# Nanobody variants against profilin

The target was profilin from *Rhynchospora pubera*.

Target sequence: MSWENYVQWSLIDPGLTSAAIVGHDGNLFAASQSFSYDKEEIQAILPGLEDPDTLMGKSISLGGTQYSIIKSDRAMVIGAAGSKGVCITKTTQAFIIGICDKPVGVGKCSAIVEKLANHLIEMGL

Starting nanobody, numbered sequentially along the chain: QLQLVESGGGLVQAGGSMRLSCAASRNIGYPLMGWHRQAPGKQRELVAKILFDYTKYADSVKGRFTISRDNTKNTVYLQMNSLKVEDTAVYYCAAFDTRRDREYWGQGTQVTVSS

Backbone model:
């Protein structure tokens, strides 16, 4: 119940097309209805999310869409697939995954994701 | 165990204002808190919710009530303006503990609006 409110109010309402919050083990805390959660996809990207420098020059797959990584460090992982973008960051207990599409670009997507991440980190989540 | 304590209720004339407070017994961040109310013979209904700095309101109170939070405490407020007799109810504070996946409720505070 409450993790869905975080996704809806803090990620979707501000403008993201889809979003999810997953634990560091890949288990789903919550996702928007528009987010296609696939456990195998999530498990495949976890090592890179834990060590983001290893993702530079690579791609990640989410919801069947392959995103080319354009930035990957401990602050944010950013990928692109045509007009779509993905922004992922790590909190104390979770990864926040935001997906944007026109007219929202990766700049705004990263700001939206970062704002929630800062709140969660402040709470030890 | 989390305890929520409401205060600020009482008797007020229609058209008046009142401010309710809800303090959590622990100084731990509960980003999702809110107010519900229950009038005699009616079901408890949502009045307002706050998640970090995001707010939502029941249609019946939009423009008249404002929920806010002290960012340095686990305290949430409900400022009620332009009160109507229909706002008469017991007002309950609720908080959601994300770590325990549990919802906590206060004992309630009576608000009575007289014509």
């Amino acid at each position: 119940m409450s993790w869905e409110n975080y996704v809806q109010w803090s990620l979707i309402d501000p403008g993201l097309t889809s979003a999810a919050i997953v634990g560091h083990d890949g288990n789903l805390f919550a996702a928007s209805q528009s987010f296609s959660y696939d456990k195998e996809e999530i498990q495949a990207i976890l090592p890179g999310l834990e060590d983001p420098d290893t993702l530079m020059g690579k791609s990640i797959s989410l919801g069947g869409t392959q995103y080319s990584i354009i930035k990957s460090d401990r602050a944010m992982v950013i990928g692109a697939a045509g007009s779509k973008g993905v922004c992922i960051t790590k909190t104390t207990q979770a990864f926040i995954i935001g997906i944007c599409d026109k007219p929202v670009g990766v700049g705004k997507c990263s700001a939206i994701v970062e704002k929630l991440a800062n709140h969660l980190i402040e709470m030890g989540l | 165990q989390l305890q929520l304590v409401e205060s600020g209720g009482g008797l007020v004339q229609a058209g008046g204002s009142m401010r309710l407070s809800c303090a959590a017994s622990r100084n731990i961040g509960y980003p999702l808190m809110g107010w519900h109310r229950q009038a005699p013979g009616k079901q408890r209904e949502l009045v307002a919710k706050i998640l970090f700095d995001y707010t939502k309101y029941a249609d019946s109170v939009k423009g008249r009530f404002t929920i806010s939070r002290d960012n340095t405490k686990n305290t949430v407020y409900l400022q009620m303006n332009s009160l109507k007799v229909e706002d008469t109810a017991v007002y309950y504070c609720a908080a959601f503990d994300t770590r325990r996946d549990r919802e906590y409720w206060g004992q309630g505070t009576q608000v009575t609006v007289s014509s």

All structures and outcomes described here were computed, and none was measured in an experiment.

## 1. F52I and Y54I

The first variant combined F52I and Y54I in the binder's CDR2, and its predicted effect was negative. Two aromatic rings gave way to smaller, branched side chains. Neither this variant nor the start could be placed reliably on profilin, so contacts offered no explanation. The start remained the running best.

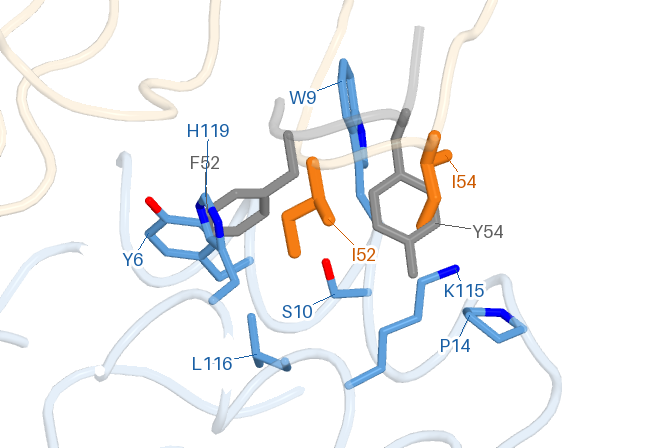
F52I and Y54I are shown near target Y6, W9, L116 and H119, with old side chains in gray, new ones in orange and target residues in blue. Here and below, any dashes link polar atoms that lie close in one sampled model; the discussion ignores those that don't recur across predictions.

## 2. I50W

I50W, also in CDR2, was inferior to the start by the score. Tryptophan added considerable bulk, but the binding position stayed uncertain and no particular clash could be blamed. The edit was dropped.

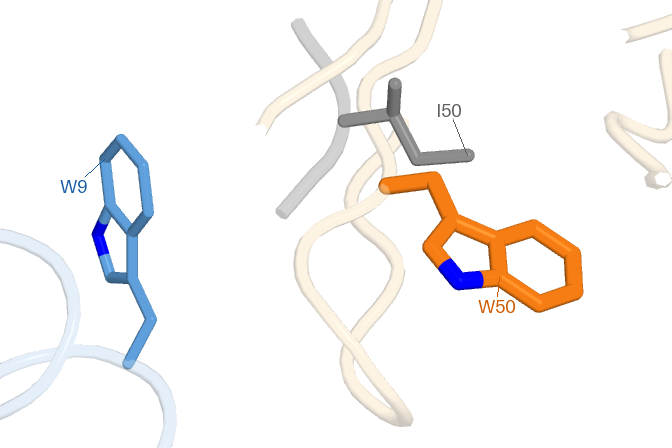
I50W is shown beside target W9.

## 3. R99L

The calculation disfavored R99L in CDR3. A long, positively charged side chain became a shorter hydrophobic one. With no dependable pose before or after, the cause remained open, and the start was retained.

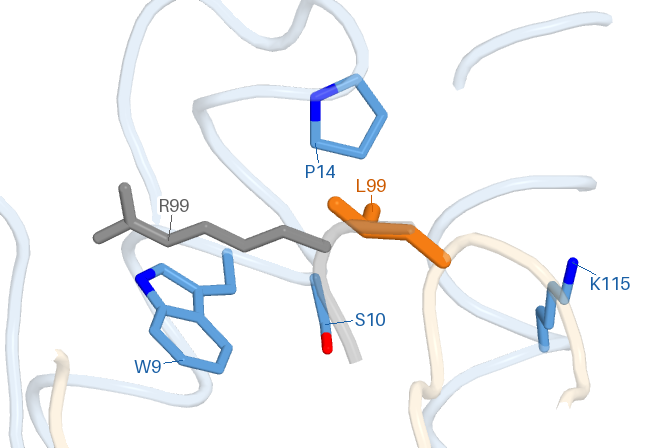
R99L is shown near target W9, S10, P14 and K115, with the old binder laid onto the new pose.

## 4. Y54M

With Y54M in CDR2, predicted affinity rose sharply. The nanobody now had a well-defined pose, in which its M54 lay against W9 on a target helix. Methionine is hydrophobic and flexible, and may have fitted against the indole ring more easily than a rigid tyrosine could. This variant became the running best.

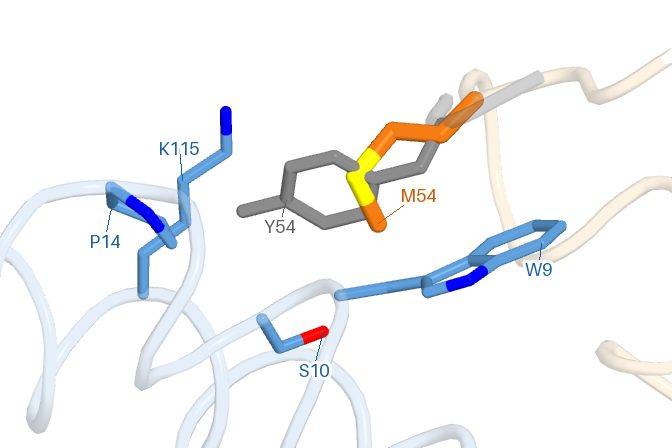
Y54M is shown with target W9, S10, P14 and K115.

## 5. F52L and R99S

Adding F52L and R99S made the nanobody far less likely to bind, by the model. In the running best, binder F52 nestled against the target's helical residues Y6, L116 and H119. Binder R99 formed a hydrogen bond to the backbone of target M123 and rested on target L125. The variant lost its reliable pose and was discarded, although this comparison alone could not divide the blame between the edits.

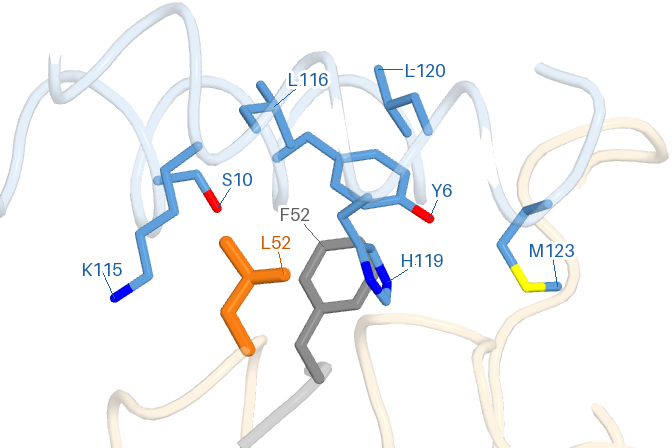
F52L is shown among target residues including Y6, L116, H119 and M123.

## 6. A94G

A94G, at the base of CDR3, had a strongly positive predicted effect. Both alanine and glycine only grazed target M1. Elsewhere, the binder's framework residue W105 gained packing against M1, while binder T98 lost a hydrogen bond to target Y6. Removing a methyl group may have provided the room or backbone freedom for W105 and the target's N-terminus to meet. A94G joined Y54M in the running best.

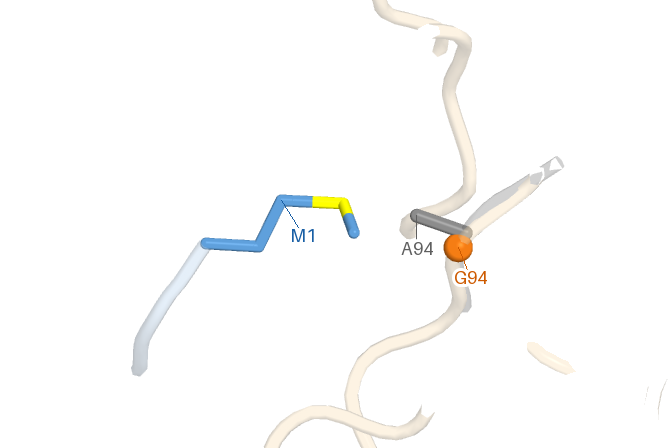
A94G is shown next to target M1.

## 7. F52L

On its own, F52L was far inferior by the score. The phenylalanine ring had contacted target Y6, L116 and H119, and with leucine the complex was no longer well defined. Hydrophobicity alone seemed insufficient here, perhaps because a branched side chain could not match a flat ring against tyrosine and histidine. The binder kept F52.

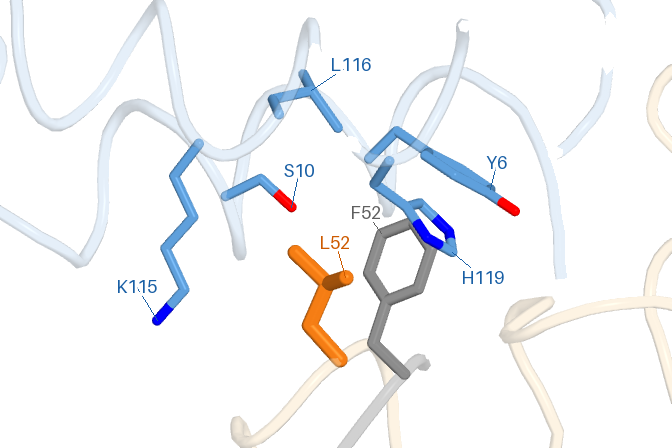
F52L is shown with target Y6, S10, K115, L116 and H119.

## 8. F96L

Predicted affinity fell steeply with F96L in CDR3. Binder F96 had covered target M1, S2, W3 and Y6, where the N-terminal loop ran into a helix. The leucine variant had no trustworthy pose, plausibly because the smaller side chain could not span that partly aromatic surface. The edit was rejected.

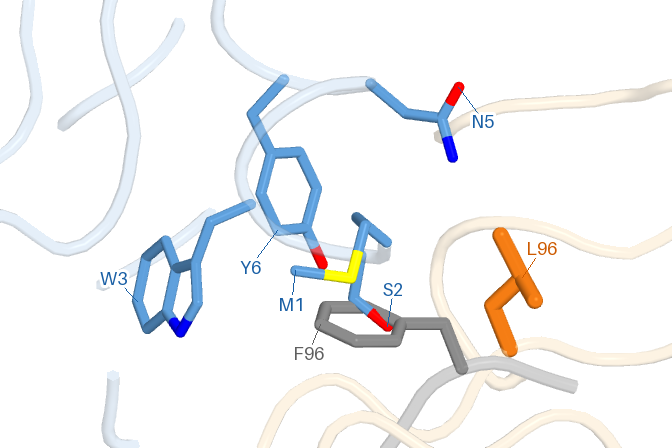
F96L is shown with target M1, S2, W3, N5 and Y6.

## 9. L32M

L32M in CDR1 was strongly disfavored by the calculation. Binder L32 had packed against target M1, N5 and Y6. Methionine kept those partners, reached target W9 and added a hydrogen bond from its own backbone to Y6. However, neighboring binder P31 lost its packing on target M123. A shift in the loop may have outweighed the local gains, though the contacts did not clearly explain so large a penalty. L32 stayed.

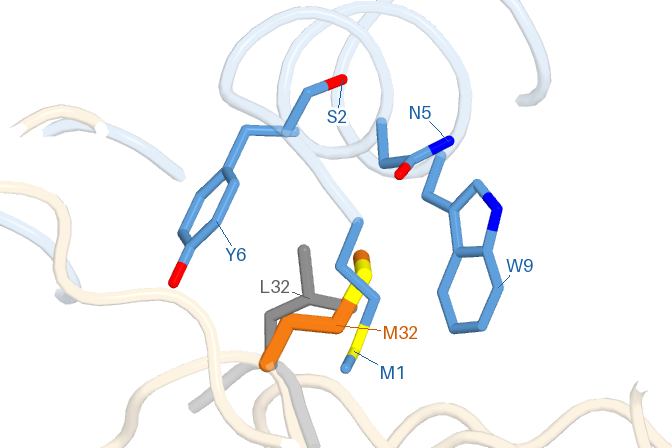
L32M is shown with target M1, S2, N5, Y6 and W9.

## 10. G34I and F96L

Together, G34I and F96L had a strongly negative predicted effect. Binder G34, in CDR1, had only brushed target M1, whereas F96 had lain across target M1, S2, W3 and Y6. The variant could not be placed with confidence and was set aside. Since F96L had been very damaging alone, the result said little about isoleucine at position 34.

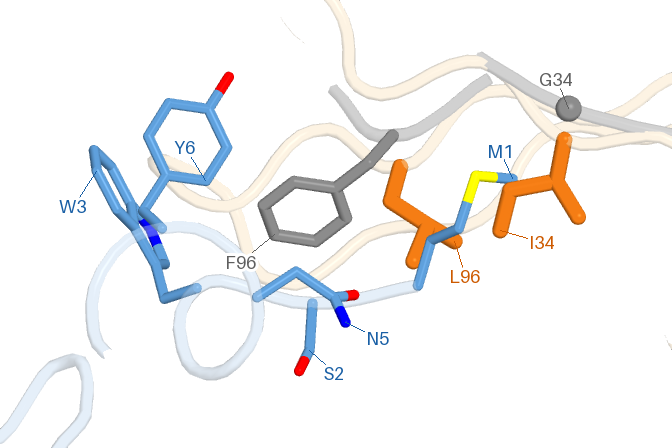
G34I and F96L are shown near target M1, S2, W3, N5 and Y6, with the variant laid onto the earlier design's pose.

## 11. I50V and L51I

The CDR2 pair I50V and L51I left the nanobody much less likely to bind, by the model. Binder I50 had made marginal contact with target W9, while L51 had packed against both Y6 and W9. These conservative edits were enough to make the pose uncertain. Branching closer to the backbone at position 51 may have spoiled the fit, but neither edit was isolated, and neither was kept.

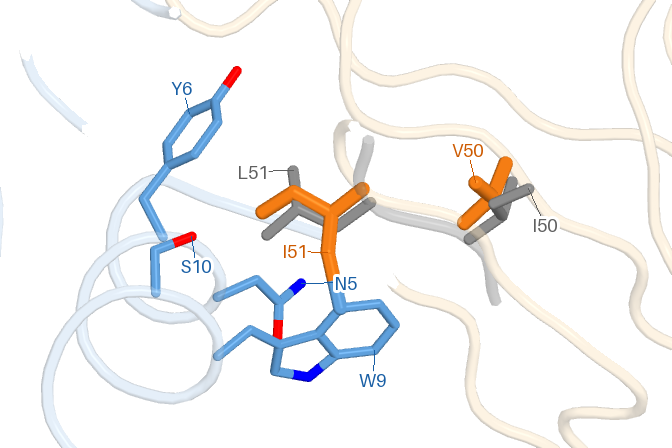
I50V and L51I are shown with target N5, Y6, W9 and S10.

## 12. R99S

R99S alone left predicted affinity essentially unchanged. Serine gave up arginine's hydrogen bond to the target M123 backbone and scarcely reached target L125. Meanwhile, binder T98 regained its hydrogen bond to target Y6, and binder D101 met target W3, which may have compensated. This supported F52L as the main source of harm in variant 5. The running best retained R99.

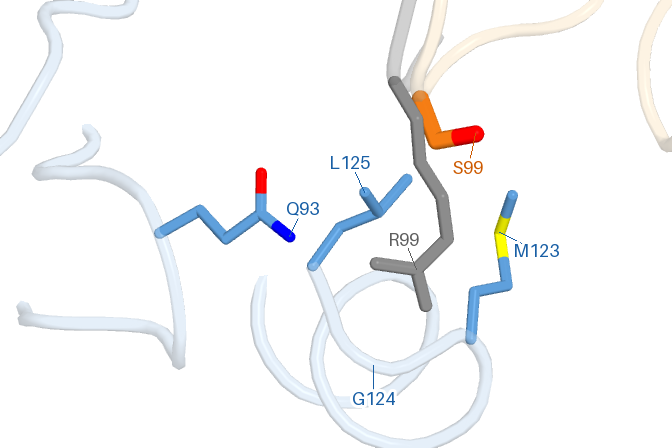
R99S is shown with target Q93, M123, G124 and L125.

## 13. T98F

By the score, T98F in CDR3 was greatly inferior. Binder T98 had sat against target W3, Y6 and L125, with its backbone hydrogen-bonded to W3. Phenylalanine left no reliable pose, suggesting that this space could not take a large ring despite its aromatic surroundings. The edit was not carried forward.

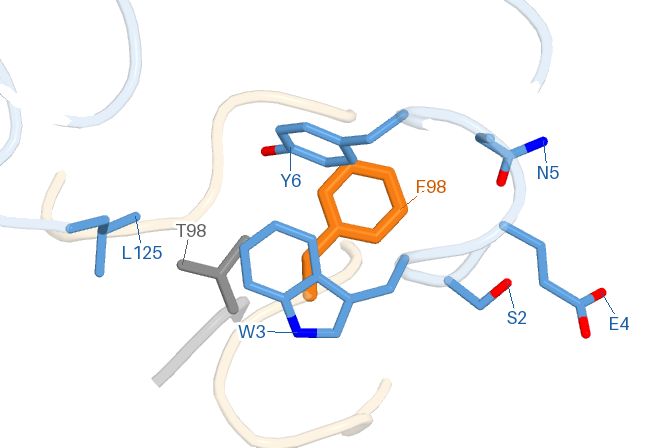
T98F is shown near target W3, Y6 and L125, with the variant laid onto the earlier design's pose.

## 14. L51G

L51G brought a large fall in predicted affinity. Glycine removed the side chain that had lain against target Y6 and W9, and the binder's placement became uncertain. Lost hydrophobic packing and a looser CDR2 backbone were both plausible causes. L51 was retained.

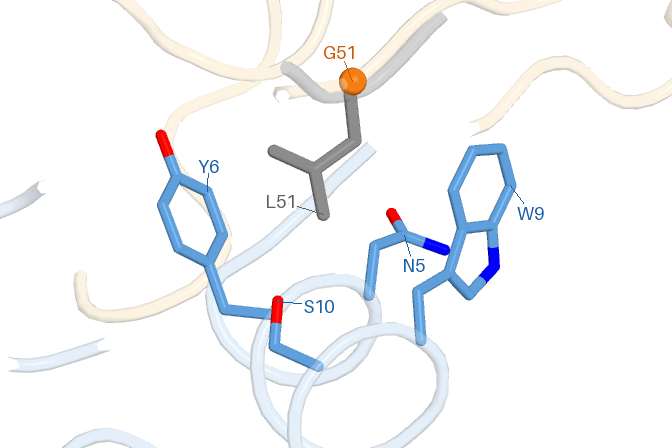
L51G is shown near target N5, Y6, W9 and S10, with the variant laid onto the earlier design's pose.

## 15. G29V and T98P

The calculation favored G29V in CDR1 combined with T98P in CDR3. Binder position 29 only skimmed target M123, before and after. Binder P98 kept threonine's packing on target W3 and L125 and its backbone hydrogen bond to W3, but no longer packed on Y6.

Proline has no backbone NH, yet its carbonyl can still accept a hydrogen bond. Both edits restricted backbone freedom and may have helped hold the loops in a suitable shape, although neither could be credited separately. Both entered the running best.

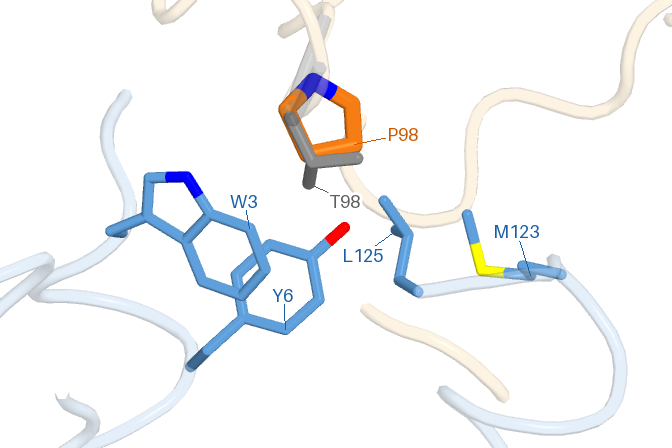
T98P is shown with target W3, Y6, M123 and L125.

## 16. L32I and R99L

The predicted effect of L32I with R99L was strongly negative. Binder I32 kept leucine's contacts with target M1, N5 and Y6 and added a backbone hydrogen bond to Y6. Binder L99 still rested on target L125 but lacked arginine's bond to the M123 backbone.

Elsewhere, binder V29 gained packing on target M123 as P31 lost it, and binder Y30 formed hydrogen bonds to target Y6 and E122. The loss at P31 echoed L32M and hinted at an unfavorable CDR1 rearrangement. However, R99L had also been disfavored in the starting design, so either edit could have contributed. Both were dropped.

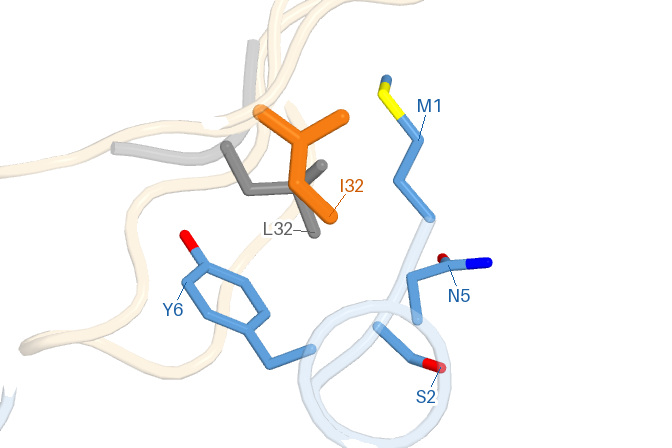
L32I is shown with target M1, S2, N5 and Y6.

## 17. F52N

F52N made the nanobody less likely to bind, by the model. Asparagine stayed against target H119 and formed a hydrogen bond to it, but lost phenylalanine's contacts with target Y6 and L116. Binder R99 also slipped off target L125. The polar contact may have helped preserve a pose where leucine had not, without making up for the ring. The running best was unchanged.

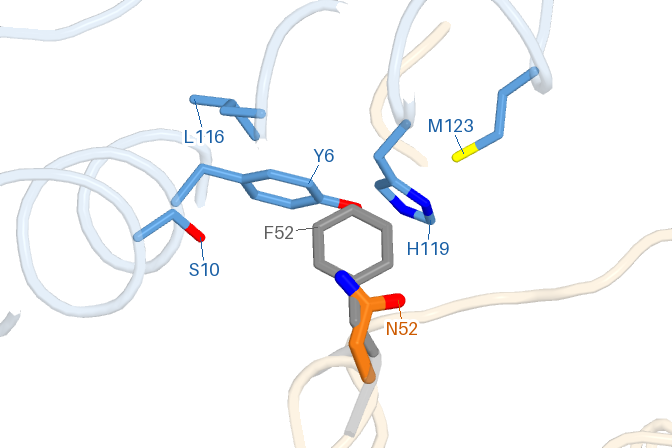
F52N is shown with target Y6, S10, L116, H119 and M123.

## 18. F52L and F96L

The combination of F52L and F96L was heavily disfavored by the calculation. It removed the binder rings that had met target Y6, L116 and H119 from CDR2 and target M1, S2, W3 and Y6 from CDR3. As with each single edit, no dependable pose remained, and the variant was rejected.

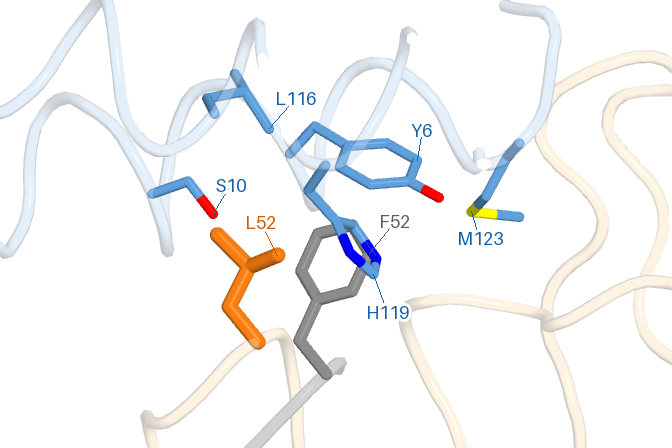
F52L is shown with target Y6, S10, L116, H119 and M123.

## The overall best and what this target wanted

The best design was variant 15, carrying G29V, Y54M, A94G and T98P. It was far superior to the start by the score, and its interface was predicted with confidence.

Final sequence: QLQLVESGGGLVQAGGSMRLSCAASRNIVYPLMGWHRQAPGKQRELVAKILFDMTKYADSVKGRFTISRDNTKNTVYLQMNSLKVEDTAVYYCGAFDPRRDREYWGQGTQVTVSS

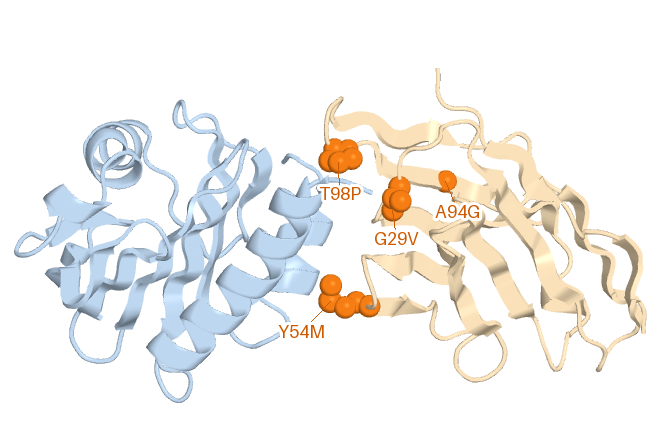
The whole final complex is shown with the target in pale blue, the binder in pale orange and the side chains that differ from the start as orange spheres.

The predictions favored a largely hydrophobic surface covering profilin's N-terminal M1, W3, Y6 and W9 and its C-terminal L116, H119, M123 and L125. On the binder, they favored phenylalanine at 52 and 96, leucine at 32 and 51, flexible methionine at 54 and glycine at 94, which apparently let W105 reach target M1. Position 98 suited a compact residue, with proline favored when accompanied by V29.

Polar contacts completed the modelled interface, including a salt bridge from binder K56 to target D13 and a hydrogen bond from binder E103 to the target M1 backbone, though no variant tested them. Binder position 99 accepted arginine or serine, while leucine was disfavored.

The predictions argued against shrinking the binder's rings at 52 and 96, stripping the side chain from 51, reshaping L32 or placing a bulky ring at 98. Above all, they favored side chains of a suitable shape around the target's aromatic residues, and neither chemical similarity nor added contacts guaranteed a better design.